# Mutating a nanobody against a DUF6477 family protein

The target was a DUF6477 family protein from Ruegeria.

Target sequence: MQDLMTMITTLHRPRLLARAAKFGALDYNRDRHLQRILGYGALPGTGAALIRLMEMEKEVNELRQEEDAGYSLVRHLVLLIALLGEAQLYQASRASHLN

Starting nanobody, numbered sequentially along the chain: QVQLVESGGGLVQAGDSLRLSCAASGRTSLTVNMAWFRQAPGKEREFVAAINRDGGSTYYADSVRGRFTISKDNAKNTVNLRMNSLKSEDTAIYYCAAKGPGISYSLPSGDDYDYWGQGTQVTVSS

Backbone model:
Amino acid sequence: MQDLMTMITTLHRPRLLARAAKFGALDYNRDRHLQRILGYGALPGTGAALIRLMEMEKEVNELRQEEDAGYSLVRHLVLLIALLGEAQLYQASRASHLN
Amino acid sequence: QVQLVESGGGLVQAGDSLRLSCAASGRTSLTVNMAWFRQAPGKEREFVAAINRDGGSTYYADSVRGRFTISKDNAKNTVNLRMNSLKSEDTAIYYCAAKGPGISYSLPSGDDYDYWGQGTQVTVSS
């Protein structure tokens, strides 16, 4: 795996869902958003969080595509918001270390 | 979407040890916490122990702390409950449960768990 950001930027999702997630990510907060998603335990670093969020988001998107009764639009949106929010933190961390 | 299957229950004597296992299959990447609950005849279901996905954080009910150990084998998608120093009050049907993302994370509340196994009976005779 060459670049985590390349994997994130190539995600294909419905435009309305992607727009809602981008808007929600403007007010992203790790302690409010990520803890509810990941459940009990210490929050991981942003790279590990991205990997985990991508795994969960992939599975939820497959439920959407299959029209599975277990699909939740709210759960999907919450995952996408966190994914975008952590990606921004990851990029900021990389830029800081490279300089 | 996630199936949970418990095993390892049985009849044992007070003071003995027993190991329960819970095998998860299906969309297991949607599980963020796993837990054991138990229900004795005539009583409400009660929380026993919980473990987070990576296995680094555990939480126990006061009645079992120091006697029971929850652990996770991520390669096999299996959660284990080792029960030592068993007492007659530990007699119950033991249920495995798993929580999905994006819901409140009250560990002892069964209402926060999305997926449940069928249960395995543990009977401790004196």

All structures and binding outcomes here are computer predictions, not measurements.

## The binder's loops around target Tyr40 and Arg75

Step 1 introduced Asn33Phe in CDR1 and Pro101Met in CDR3. Asn33 lay against target Tyr40 and hydrogen-bonded to its backbone. Pro101 touched target Ile37, Met56, Arg75 and Leu79, with a backbone hydrogen bond to Arg75. The predicted effect was negative, and the variant could not be placed reliably. Phenylalanine cannot make asparagine's side-chain bond, and methionine lacks proline's rigidity, so either could have mattered.

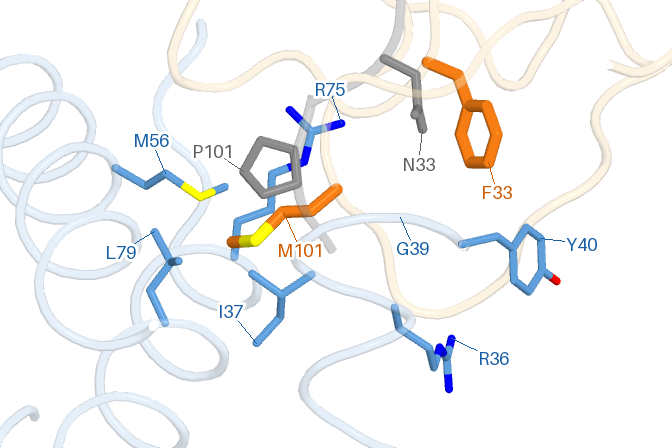
Pro101Met and Asn33Phe near target Tyr40, Met56 and Arg75, with old side chains gray, new ones orange and target residues blue. The close-ups each come from a single predicted structure, whose polar contacts are dashed; the description keeps to bonds found in a majority of the models.

Step 2, again from the starting design, made Arg27Phe and Ser29Asn in CDR1. Arg27 formed salt bridges with target Glu59, Glu62 and Glu66 and touched Leu63. Ser29 rested against target Glu55 and bonded through its backbone to Arg52. This pair also had a negative predicted effect, with no dependable binding arrangement. Removing a positive charge from beside the glutamates was a plausible cause.

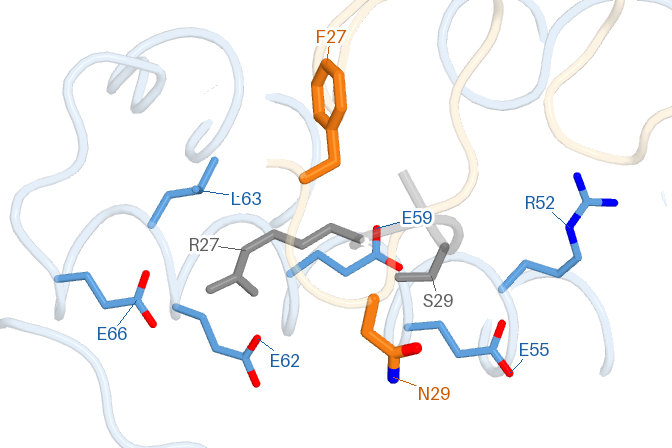
Arg27Phe and Ser29Asn with target Arg52, Glu59, Glu62 and Glu66.

Step 3 changed CDR2 with Asn52Tyr and Gly55Ser. Asn52 touched target Tyr40, while Gly55 had no lasting contact. The predicted effect was strongly positive, and this became the best design so far. Tyr52 covered target Gly39 and Tyr40, and Ser55 touched Gly41 and hydrogen-bonded to the Tyr40 backbone. Binder Asp54 gained a salt bridge with target Arg52, although Pro101 lost contact with Ile37. A broad ring and a small hydroxyl probably suited this glycine-rich target loop, whose backbone is accessible.

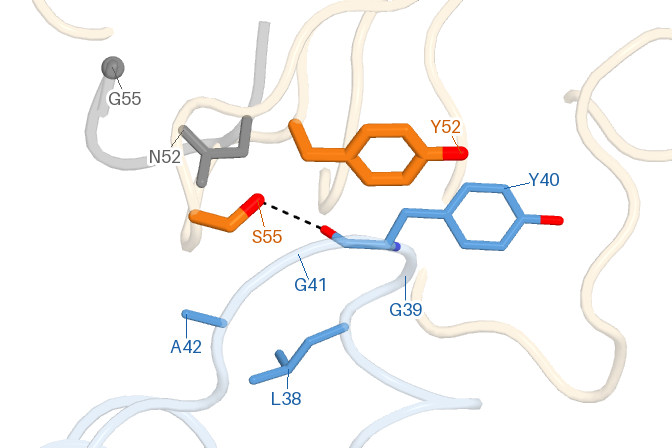
Asn52Tyr and Gly55Ser beside target Gly39, Tyr40 and Gly41.

Step 4 combined Tyr52Leu with Tyr105Phe in CDR3. Tyr52 lay over target Gly39 and Tyr40, while Tyr105 touched Gln35, Arg36 and Tyr40 and made a backbone hydrogen bond to Tyr40. A large negative effect was predicted, and the complex became uncertain. Leucine may have been a poor substitute for the flat ring at 52, though the missing hydroxyl at 105 could not be ruled out.

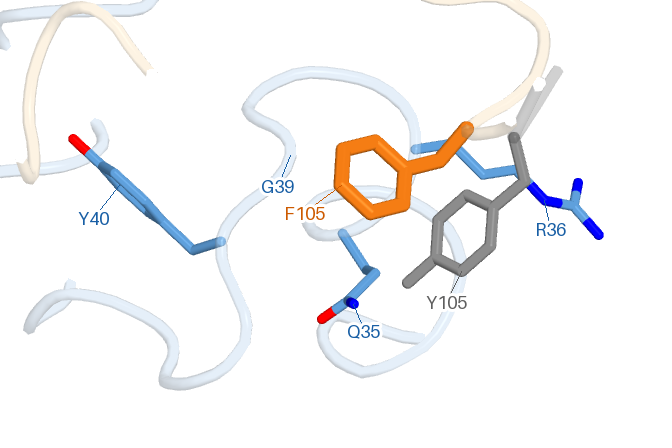
Tyr105Phe near target Gln35, Arg36 and Tyr40.

Step 5 made Gly100Asp and Pro101Asp in CDR3. Gly100 only grazed target Arg75, whereas Pro101 sat against Met56, Arg75 and Leu79. The predicted effect was strongly negative, with no credible placement of the binder. Although the target's arginine might seem to invite acids, a charge beside its methionine and leucine would probably be costly to strip of water.

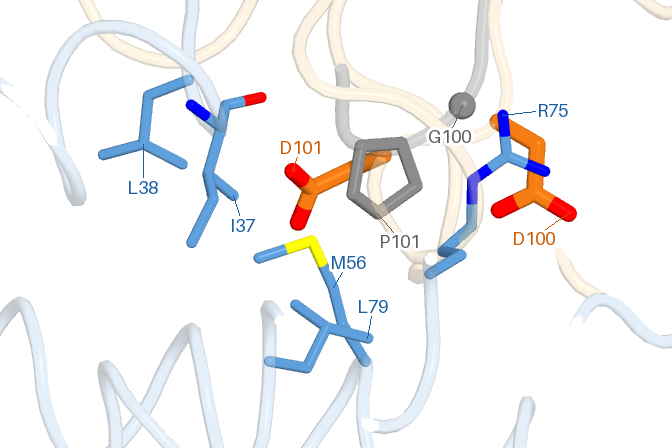
Pro101Asp and Gly100Asp, laid onto the earlier design's pose, near target Met56, Arg75 and Leu79.

Step 6 paired Tyr105Asp with Asp114Glu, also in CDR3. Tyr105 contacted target Gln35, Arg36 and Tyr40, and Asp114 formed a salt bridge with Arg75. Together they had a positive predicted effect and were carried forward. Glu114 kept the bridge, while Asp105 had no persistent partner. Binder Ile103 gained contact with target Val74 and a backbone bond to Arg36, and Leu30 reached Val60, but Val32 left Leu38. The ring at 105 was evidently dispensable, and the gain may have come from the loop resettling.

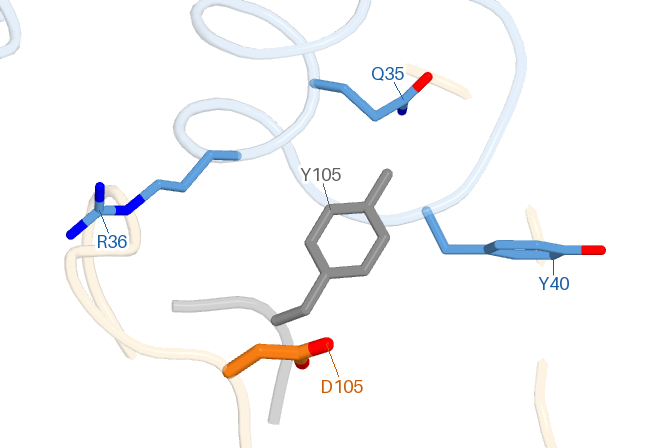
Tyr105Asp with target Gln35, Arg36 and Tyr40.

In step 7, Tyr52His accompanied Pro101Asn. The tyrosine covered target Gly39 and Tyr40, and the proline met Met56, Arg75 and Leu79. The effect was predicted to be strongly negative, leaving the binder's position unresolved. Both replacements were more polar, and they may have fitted these surfaces less snugly.

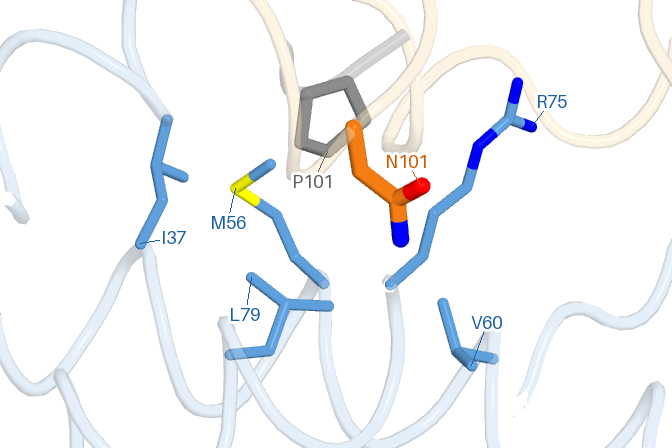
Pro101Asn near target Met56, Arg75 and Leu79.

## CDR1 and CDR2 around target Arg52

Step 8 made Ser29Ala and Thr31Ile in CDR1, where both old residues hydrogen-bonded to target Arg52 through their backbones. The predicted effect was positive, giving a new best design so far. Both bonds survived, as they needed no side-chain hydroxyl. Binder Asp105 now formed a salt bridge with target Arg36, while the Leu30 contact with Val60 and the Ile103 bond to Arg36 disappeared. Neither new side chain gained a contact, so the interface did not clearly explain the benefit.

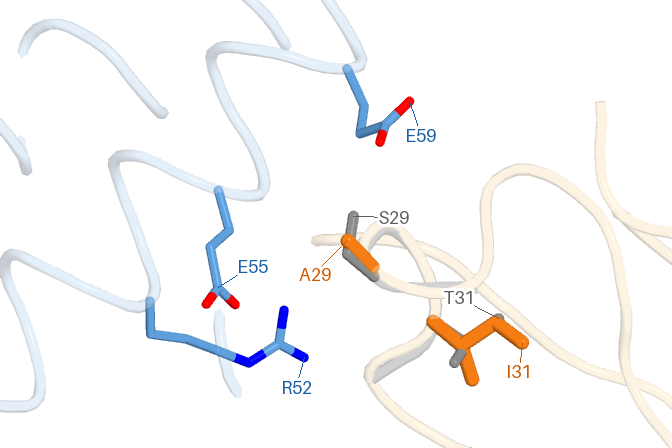
Ser29Ala and Thr31Ile beside target Arg52, Glu55 and Glu59.

Step 9 brought Tyr52Phe and Asp54Ser into CDR2. Tyr52 rested on target Gly39 and Tyr40, and Asp54 touched Leu38 and paired with the charge of Arg52. Modest as these mutations looked, their predicted effect was strongly negative, and no reliable complex emerged. Since phenylalanine retained the ring, the lost salt bridge was the more obvious suspect, but the tyrosine hydroxyl may also have mattered.

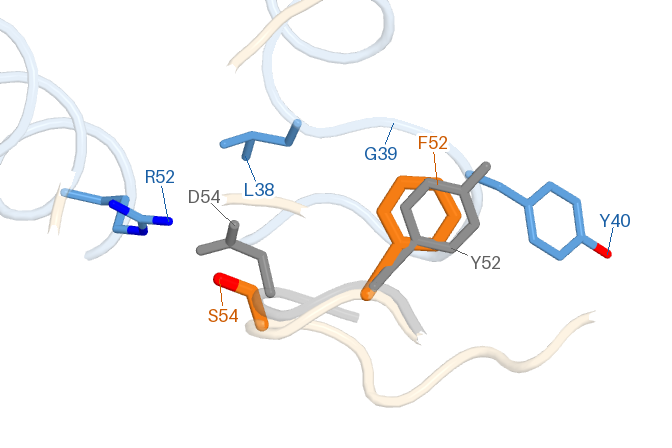
Tyr52Phe and Asp54Ser, laid onto the earlier design's pose, with target Leu38, Tyr40 and Arg52.

Step 10 tested Arg53Tyr in CDR2 with Glu114Tyr in CDR3. Binder Arg53 lay against target Arg52 despite their like charges, and Glu114 formed a salt bridge with Arg75. The prediction showed a negative effect. Tyr53 only brushed Arg52, Tyr114 hydrogen-bonded to Arg75, and binder Asp105 lost its bridge to Arg36. Weaker charge pairing in CDR3 probably outweighed any relief from repulsion.

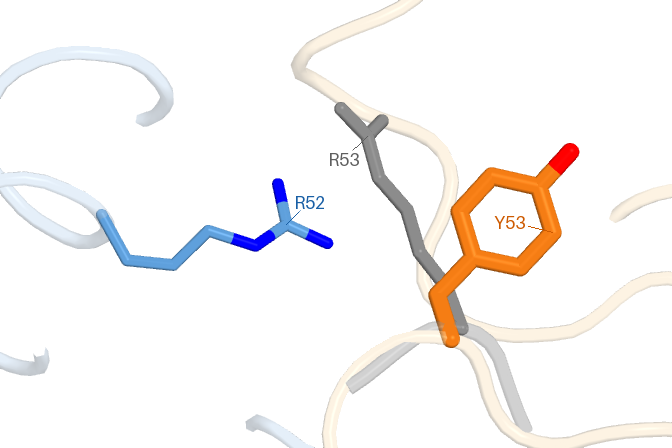
Arg53Tyr next to target Arg52.

Step 11 introduced Asp54Gly and Ser57Arg in CDR2. Asp54 engaged target Leu38 and Arg52, and Ser57 touched Tyr40. The predicted effect was large and negative, and the binder had no well-defined position. Glycine removed the acid that paired with Arg52, while arginine may have crowded Tyr40.

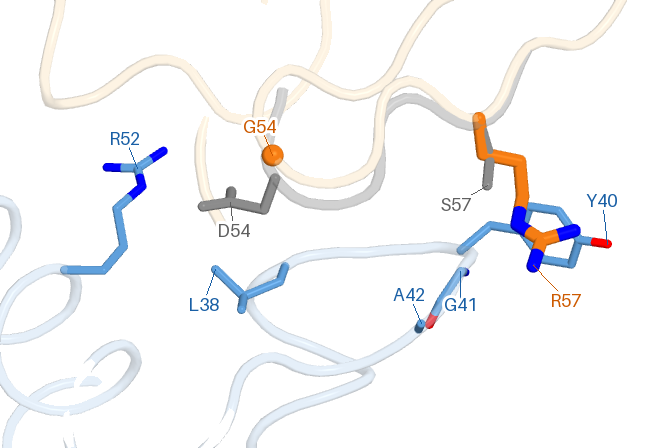
Asp54Gly and Ser57Arg, laid onto the earlier design's pose, near target Leu38, Tyr40 and Arg52.

Step 12 combined Asp54Ile with Ser55Asp. Asp54 held the bridge to target Arg52, and Ser55 touched Gly41 and bonded to the Tyr40 backbone. Here too, the predicted effect was strongly negative. Ile54 touched target Leu38 and Pro44, Asp55 bonded to the Ala42 backbone instead, and binder Ala29 gained contact with Glu59. Moving the acid one position along did not restore the bridge, and hydrophobic contact apparently could not compensate.

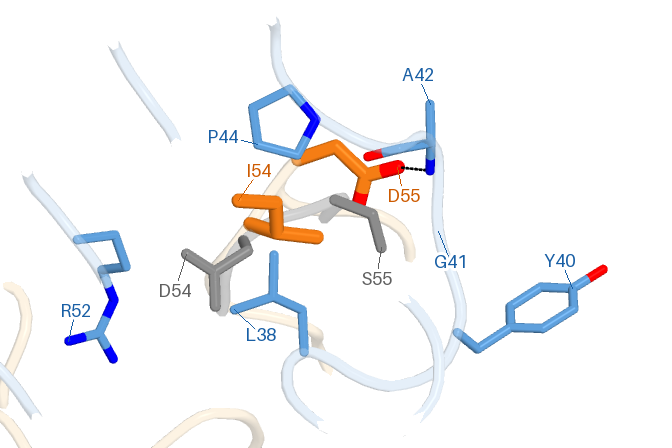
Asp54Ile and Ser55Asp with target Leu38, Tyr40, Ala42, Pro44 and Arg52.

Step 13 paired Asp54Ile with Tyr52Asn, a return to the starting residue. Tyr52 covered target Gly39 and Tyr40, and Asp54 met Leu38 and Arg52. A strongly negative effect was predicted. Asn52 hydrogen-bonded to the target backbone at Leu38 and Tyr40, Ile54 touched Leu38 and Arg52, and new contacts appeared elsewhere. However, the salt bridge was gone, as were the backbone bonds from binder Ala29 and Ile31 to Arg52 and the bond from Gln1 to Asp68. The loosened hold on target Arg52 probably cost more than the new bonds supplied.

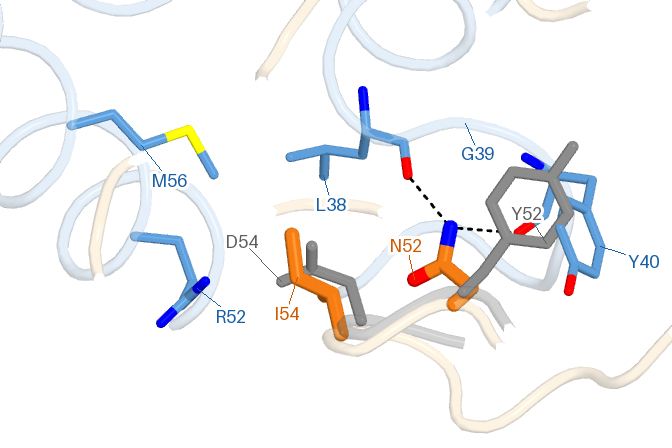
Tyr52Asn and Asp54Ile near target Leu38, Gly39, Tyr40 and Arg52.

## CDR3 and CDR1 along the target's helices

Step 14 made Arg53Tyr together with Ile103Gln in CDR3. Arg53 adjoined target Arg52, and Ile103 lay against Val74, Arg75 and Val78. The predicted effect was about neutral, so the best design so far was retained. Tyr53 and Gln103 made only glancing contact with target Arg52 and Arg36, respectively. Either both positions were tolerant or their effects cancelled. Tolerance at 53 would point to Glu114Tyr as the problem in step 10.

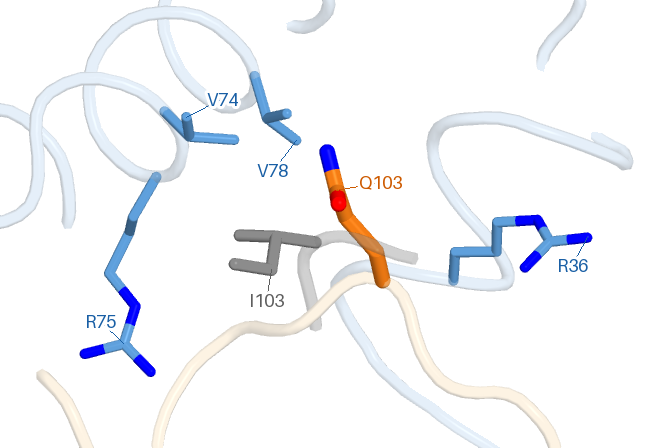
Ile103Gln with target Arg36, Val74, Arg75 and Val78.

Step 15 introduced Arg27Lys and Pro101Lys. Arg27 bridged to target Glu59, Glu62 and Glu66, and Pro101 nestled against Met56, Arg75 and Leu79. The predicted effect came out negative. Lys27 kept the bridges to Glu62 and Glu66, and binder Thr28 and Ala29 made backbone bonds to Glu59. Lys101 merely skimmed target Gly70 and Arg75. Binder Gly102 lost its backbone bond to Ile37, Ile103 left Arg75, and Asp105 lost its bridge to Arg36. These losses suggested that CDR3 depended on proline for its shape and fit.

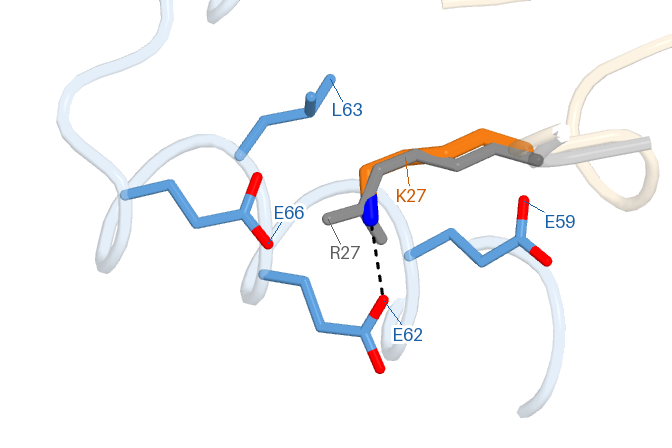
Arg27Lys beside target Glu59, Glu62, Leu63 and Glu66.

Step 16 combined Ile31Leu with Gly102Trp. Both old residues bonded through their backbones, Ile31 to target Arg52 and Gly102 to the backbone of Ile37. The pair's predicted effect was negative. Leu31 kept its bond, and binder Ala29 and Leu30 gained contacts. Trp102 lay against target Arg75 and Leu79, but the Ile37 bond vanished, Pro101 lost its hold on Arg75, and Arg27 lost its bridge to Glu59. The bulky ring appeared to compete with the neighboring proline for the same surface.

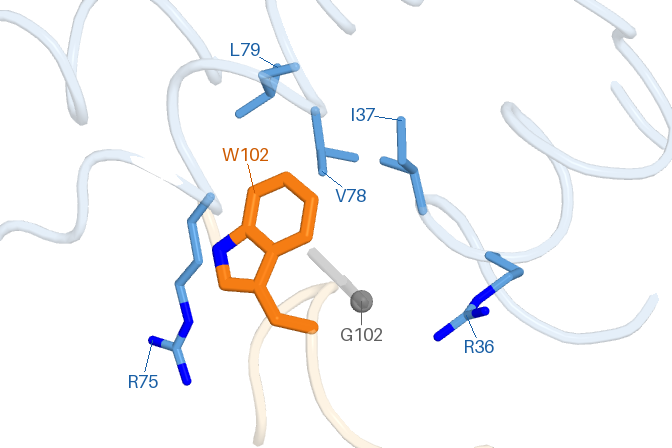
Gly102Trp near target Ile37, Arg75 and Leu79.

Step 17 made Ala29Phe and Ser57Tyr. Ala29 bonded through its backbone to target Arg52, and Ser57 touched Tyr40. The predicted effect was strongly negative. Both interactions persisted, and Phe29 added contact with target Glu55 and Glu59, but the binder shifted. Its Gln1 lost the bond to Asp68, Asp54 left Leu38, and Gly102 lost the bond to Ile37. One or both rings probably needed more room than the earlier arrangement allowed.

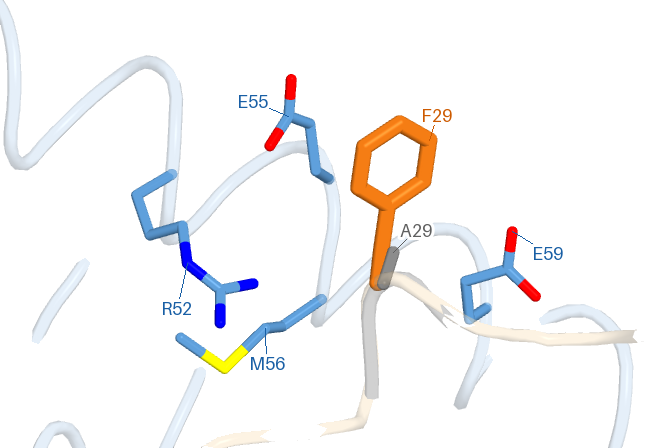
Ala29Phe with target Arg52, Glu55 and Glu59.

Step 18 changed CDR1 with Leu30Val and Ile31Asn. Leu30 rested against target Met56 and Glu59, and Ile31 made its backbone bond to Arg52. A large negative effect was predicted, with no trustworthy placement. The shorter valine may have fallen short of Met56, or asparagine may have altered the loop's shape.

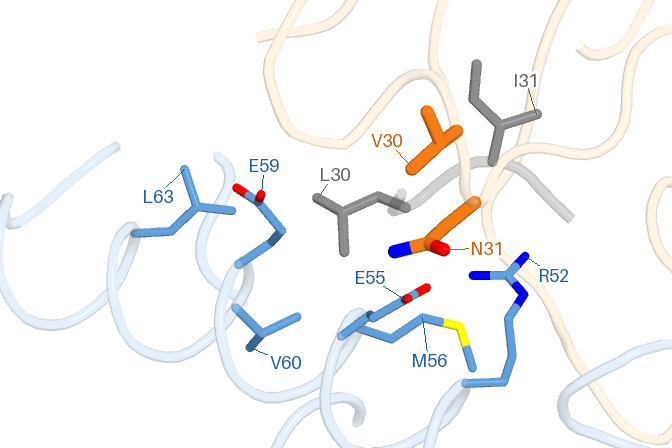
Leu30Val and Ile31Asn, laid onto the earlier design's pose, near target Arg52, Met56 and Glu59.

## What this target wants from a binder

The best design overall came from step 8 and carried Ser29Ala, Thr31Ile, Asn52Tyr, Gly55Ser, Tyr105Asp and Asp114Glu. Its predicted binding was far better than that of the starting design, and its interface was modelled with confidence.

Final sequence: QVQLVESGGGLVQAGDSLRLSCAASGRTALIVNMAWFRQAPGKEREFVAAIYRDSGSTYYADSVRGRFTISKDNAKNTVNLRMNSLKSEDTAIYYCAAKGPGISDSLPSGDDYEYWGQGTQVTVSS

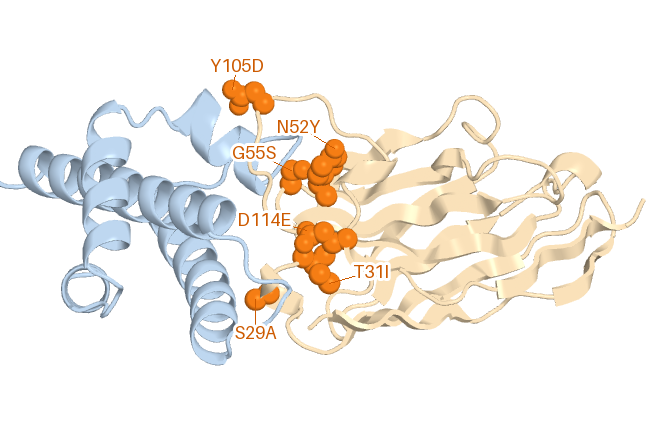
The whole final complex, with the target pale blue, the binder pale orange and the side chains that differ from the start as orange spheres.

Because mutations came in pairs, the preferences of individual positions remained inferences. Around the target's Gly39, Tyr40 and Gly41, the predictions favored tyrosine at binder position 52 and small serines at 55 and 57. They also favored complementary charges: Asp54 for target Arg52, Glu114 for Arg75, Asp105 for Arg36, and Arg27 for Glu59, Glu62 and Glu66.

Near target Met56 and Leu79, the preferred binder residues were nonpolar Leu30 and rigid Pro101, followed by a glycine at 102 that bonded to the Ile37 backbone. Positions 29 and 31 held target Arg52 through their backbones and did best with alanine and isoleucine. Positions 53 and 103 appeared more forgiving.

The predictions argued against replacing binder Tyr52, Asp54 or Pro101, removing the charge at 27 or 114, and adding bulk at 29, 57 or 102. They favored keeping the backbone bonds and charge pairs intact over adding contacts that disturbed them.